User: A tryptophan on one of its helices stands out in the binding site of this bacterial PatA-like N-terminal domain-containing protein. The binder is a 68-residue minibinder with two helices.

Target: MGQSISGQLQYLSLPDVVSLINQSSMNGSLQVTTEDGVKGTLIFVGGKLVHAVYGNIFGDEAANHIMTWTNGTFSFTPGDWDGDPTITLSVEKFILDHTLRQDEDIAEIGQSISGTHQIRLARDTSQPDGIVLEPVEWSFLSCIQDGVSIAQITSELEITTDEARRIVAKLTKLGFVKIVTE

Starting binder: MSEREKLKAKIEKQQKLLFKSYDELMKANEKVNSEDDSMESVQEEANAYQKYKKIKKELFDLMIELQQ

This is the structural model for those sequences.
Amino acid sequence: MGQSISGQLQYLSLPDVVSLINQSSMNGSLQVTTEDGVKGTLIFVGGKLVHAVYGNIFGDEAANHIMTWTNGTFSFTPGDWDGDPTITLSVEKFILDHTLRQDEDIAEIGQSISGTHQIRLARDTSQPDGIVLEPVEWSFLSCIQDGVSIAQITSELEITTDEARRIVAKLTKLGFVKIVTE
Amino acid sequence: MSEREKLKAKIEKQQKLLFKSYDELMKANEKVNSEDDSMESVQEEANAYQKYKKIKKELFDLMIELQQ
């Protein structure tokens, strides 16, 4: 029979809670809820972080987001985990400043995009593993070919211009595509 | 059937698998997000995510190959 631990982040920070779990070699789930009701889950095996989920974001990306939370409650429930790890980075790397202005960057990229532009598939450096692309985003990728503009893909998929811009900006930021300029 | 046509057919099959794995993942994700976040539910979600991730990587590799 394992022991539950619960508390509030303003009194015991997430790094401190994770350190306690690590030093005690605990197995289980750490569930975190912000004051706004946003939930995140961290899974530990032998005190090591092996999985994280936040909304529909998984693994390293989810852990990076959760570890920035400074308010709310946490609850640790003992349990066993048989799955493959989704975490590849150490806790120290989660502390790197990764949260800033990601939505602003996508919006700025989107504003520079014209429907007359073409795009091509790219295999950029390290694409994040933790991002789940939506079906419309995959459909967009499948329409990319030489001589086909963003406006043509937008029309074929019957999506709005604003939605197409957001898709292209996101795929560019994540390293799935590259905008072809003259 | 040409090599290019065979590749397009593979992509179509893989995309159907991707959409199916996405649906399975979203169902598991909704269960976890609806306050049924037991270790068992989180495990099911993680398994669905790993399946989606494999299918995603293979699909994108095929798309890159077709672009060549």

How do they meet?

Advisor: That tryptophan is the target's W138. Both binder helices touch it, and the second runs along much of the site. All structures and binding effects here are computed, not measured. Each trial is compared with the template, the best design so far.

User: The first trial swaps M to L at position 63 and I to L at position 64, late in the second helix. What happens?

Advisor: Predicted affinity is about unchanged, so the template stays. L63 keeps the target's L141 and S142 but loses W138, while L64 keeps L121 and trades A122 for R123. Elsewhere, a hydrogen bond forms and a salt bridge disappears.

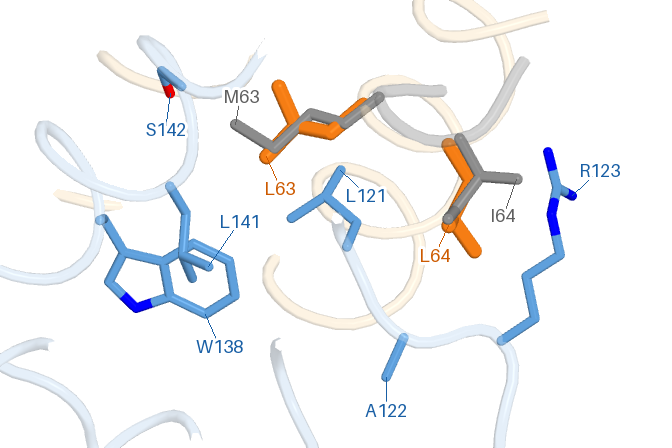
Swaps to L at positions 63 and 64 near the target's L121 and L141, with old side chains gray, new ones orange and target residues blue. Throughout, dashed lines are the polar contacts of just the one model drawn; the text goes by what most predictions agree on, which may be fewer bonds.

User: And V to L at position 42, with E to R at position 44?

Advisor: The pair is predicted to strengthen binding and becomes the template. The longer leucine shifts from the target's I43 to T41, while position 44 makes no lasting contact either way. The binder's D37 and E45 gain hydrogen bonds to the target's Q31 and H51. Neither swap can be credited alone.

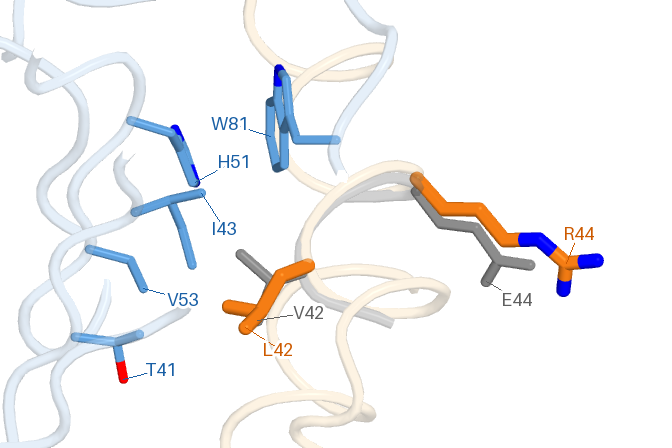
V to L at position 42 and E to R at position 44, with the target's T41 and I43.

User: What about K to A at position 56?

Advisor: It scores above the template and replaces it. Alanine gives up lysine's hydrogen bond to the target's I131 backbone but still touches W138. The binder's Y49 now hydrogen-bonds to the side chain of the target's D129, and the binder's K53 forms a salt bridge with it. Removing the long lysine may let these neighbors settle.

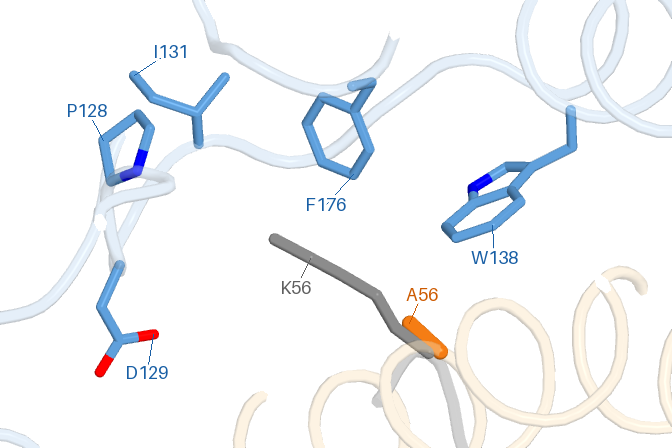
K to A at position 56, beside the target's D129, I131 and W138.

User: N to Y at position 33, in the first helix?

Advisor: The design scores about level, and the template stands. Asparagine hydrogen-bonds to the target's G55 backbone, whereas tyrosine finds no stable partner, suggesting that bond is dispensable.

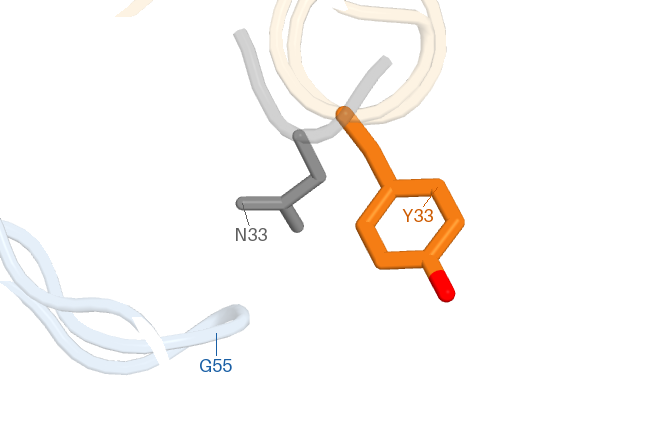
N to Y at position 33, near the target's G55.

User: Suppose we combine Y to D at position 49, A to Y at position 56 and I to Q at position 64.

Advisor: By the model, this is far less likely to bind, and it is dropped. No reliable bound arrangement emerges, so the new contacts are unknown. The binder's Y49 lies against the target's F58, T86 and V132 and bonds to D129; aspartate would remove that ring and bring like charges together. Tyrosine might also crowd the target's W138, and glutamine may suit its L121 poorly. The trial cannot separate these possibilities.

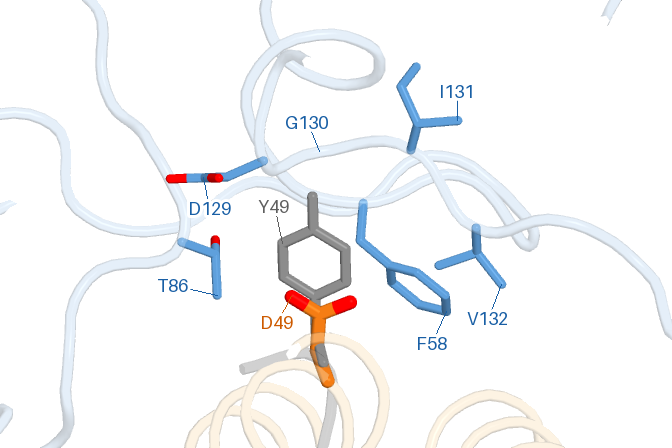
Y to D at position 49, with the target's F58, T86, D129 and V132.

User: How does L to V at position 59 fare?

Advisor: It is computed to be neutral, leaving the template in place. The smaller valine still rests against the target's W138.

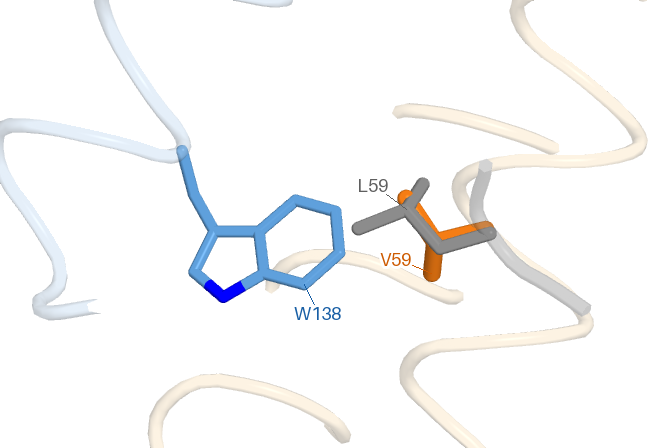
L to V at position 59, against the target's W138.

User: And M to L at position 63 by itself?

Advisor: Predicted affinity holds steady, and the swap is not kept. Both hydrophobic side chains cover the target's L141 and S142.

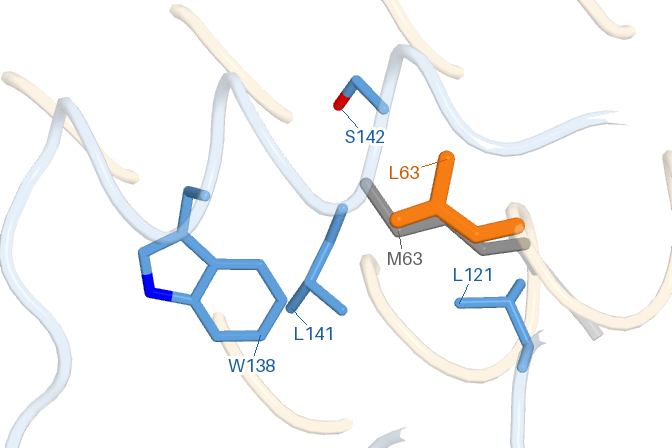
M to L at position 63, beside the target's L141 and S142.

User: What does F to M at position 60 do?

Advisor: It is predicted to weaken binding, so phenylalanine stays. Methionine still reaches the target's W138 and F176, but the binder's I64 loses touch with the target's L121 and R123. A rigid, nonpolar ring probably fills this aromatic spot better than a flexible chain.

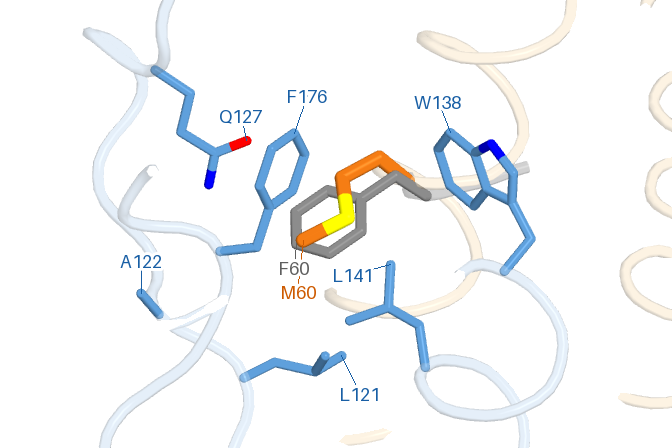
F to M at position 60, with the target's W138 and F176.

User: Next, Q to L at position 50 and L to F at position 59?

Advisor: Predicted affinity increases, making this the template. L50 gives up a hydrogen bond to the target's P85 backbone and lies against D84 and T86. F59 keeps contact with the target's W138, which the binder's Y52 now presses against too. Fuller burial of the tryptophan may help, though neither swap is tested alone.

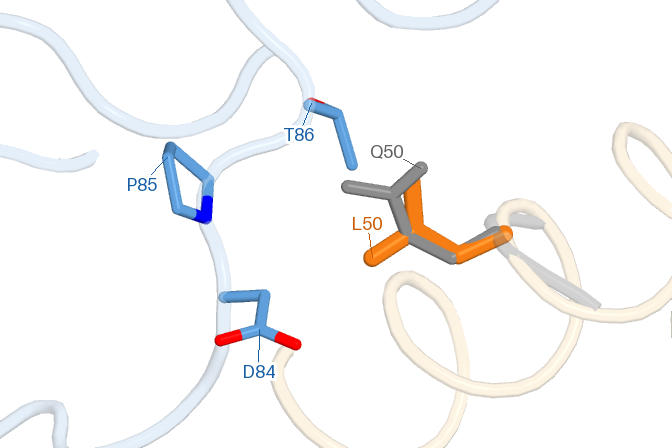
Q to L at position 50, by the target's D84, P85 and T86.

User: What about F to M at position 19, L to R at position 42 and F to Y at position 60?

Advisor: The combination is computed to be strongly unfavorable and is discarded. M19 keeps the target's P135 and adds W138, and R42 hydrogen-bonds to T41. Y60 leaves the target's L121 and W138, hydrogen-bonding to Q127 and the backbone of A122 and F176. The new polar bonds may not repay the lost hydrophobic packing, but no single swap can be blamed.

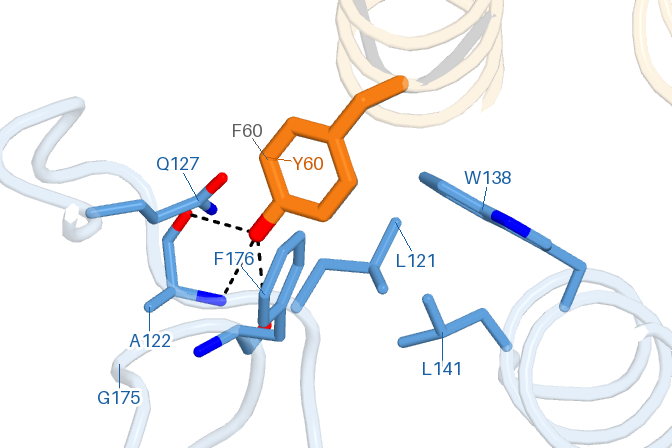
F to Y at position 60, among the target's A122, Q127, W138 and F176.

User: Now S to A at position 21, M to L at position 63 and I to L at position 64?

Advisor: This design is more likely to bind, by the model, and becomes the template. L63 retains the target's L141 and S142 but loses W138. L64 keeps the target's L121 and R123, adding a backbone hydrogen bond to the latter. Position 21 makes no steady contact, though alanine generally stabilizes helices. The leucine pair was neutral on the starting design, so the gain could reflect alanine, the changed template or both.

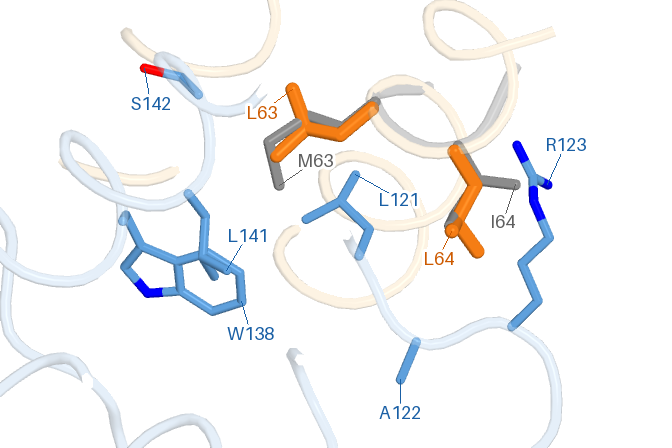
Swaps to L at positions 63 and 64, with the target's L121, R123, L141 and S142.

User: Q to D at position 68, the binder's tip?

Advisor: It scores about the same and is not adopted. Glutamine only grazes the target's R123, while aspartate forms a salt bridge with it. Water may compete with a pairing at the end of the chain.

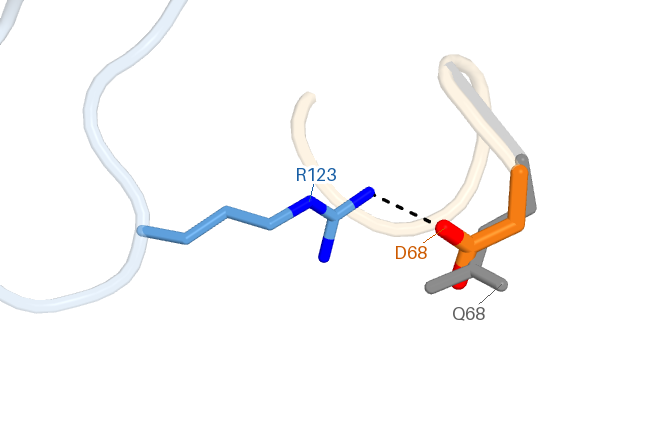
Q to D at position 68, near the target's R123.

User: And N to Q at position 33, E to K at position 40 and Q to D at position 68?

Advisor: Predicted binding barely moves, so the template holds. Q33 preserves the bond to the target's G55 backbone, position 40 has no regular partner with either charge, and D68 again pairs with the target's R123.

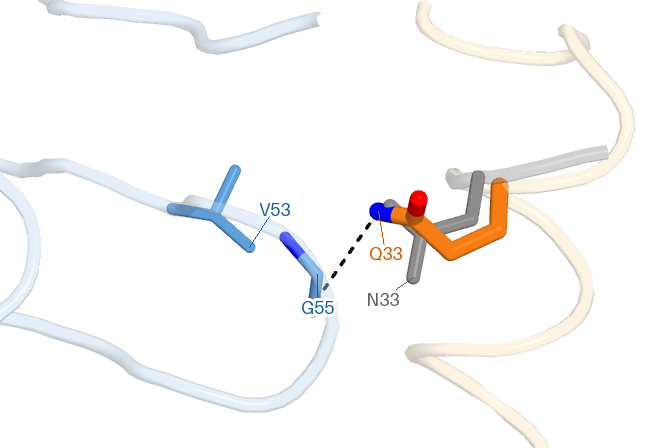
N to Q at position 33, with the target's V53 and G55.

User: K to I at position 8?

Advisor: The swap is computed to make little difference and is left out. Neither residue, early in the first helix, engages the target.

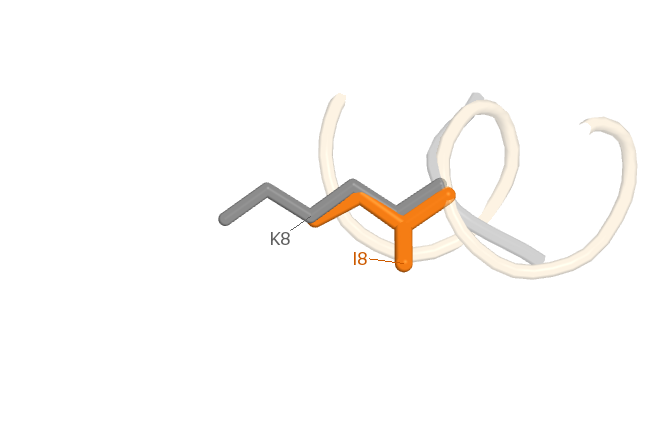
K to I at position 8, with no target residue close enough to draw.

User: What about Q to G at position 43 with Q to D at position 68?

Advisor: Predicted affinity stays similar, as does the template. Glycine loses glutamine's bond to the target's D82 and only brushes W81. The binder's N47 gains a bond to the target's D84 backbone, and D68 pairs with R123, perhaps offsetting the loss.

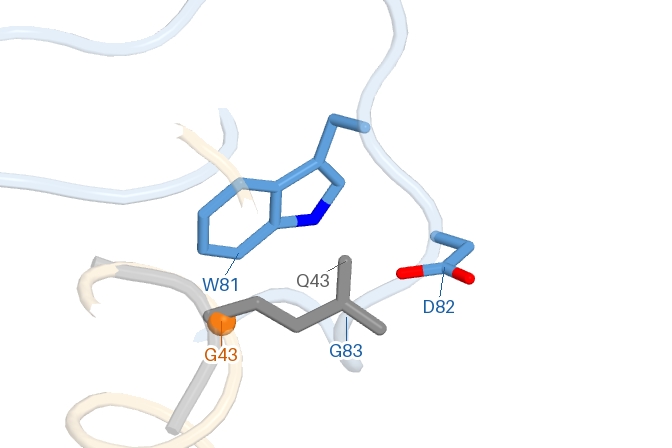
Q to G at position 43, beside the target's W81, D82 and G83.

User: Which design is best overall?

Advisor: The one from trial 11, which scores far above the start and has a confidently predicted interface. It carries A21, L42, R44, L50, A56, F59, L63 and L64.

Final binder: MSEREKLKAKIEKQQKLLFKAYDELMKANEKVNSEDDSMESLQREANAYLKYKKIAKEFFDLLLELQQ

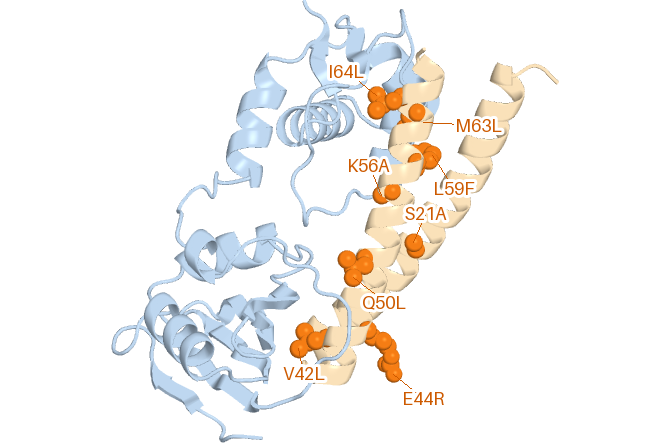
The final complex, target pale blue and binder pale orange, with side chains that differ from the start as orange spheres.

User: So what does this target want?

Advisor: The predictions favor hydrophobic cover for the target's W138, from the binder's L18, Y52 and F59, with a small alanine at position 56. They favor phenylalanine at position 60 near the target's F176, and keeping the binder's Y49 and K53 around the target's D129. Leucines suit binder positions 42, 50, 63 and 64, though their gains come only in combinations. The binder's Y22, L25, M39 and A46 also line the interface but remain untested.

Avoid methionine at position 60. Be wary of tyrosine there or at 56, aspartate at 49, arginine at 42, glutamine at 64 and methionine at 19, all seen only in combinations that score poorly. An added salt bridge at the binder's tip brings no clear predicted benefit.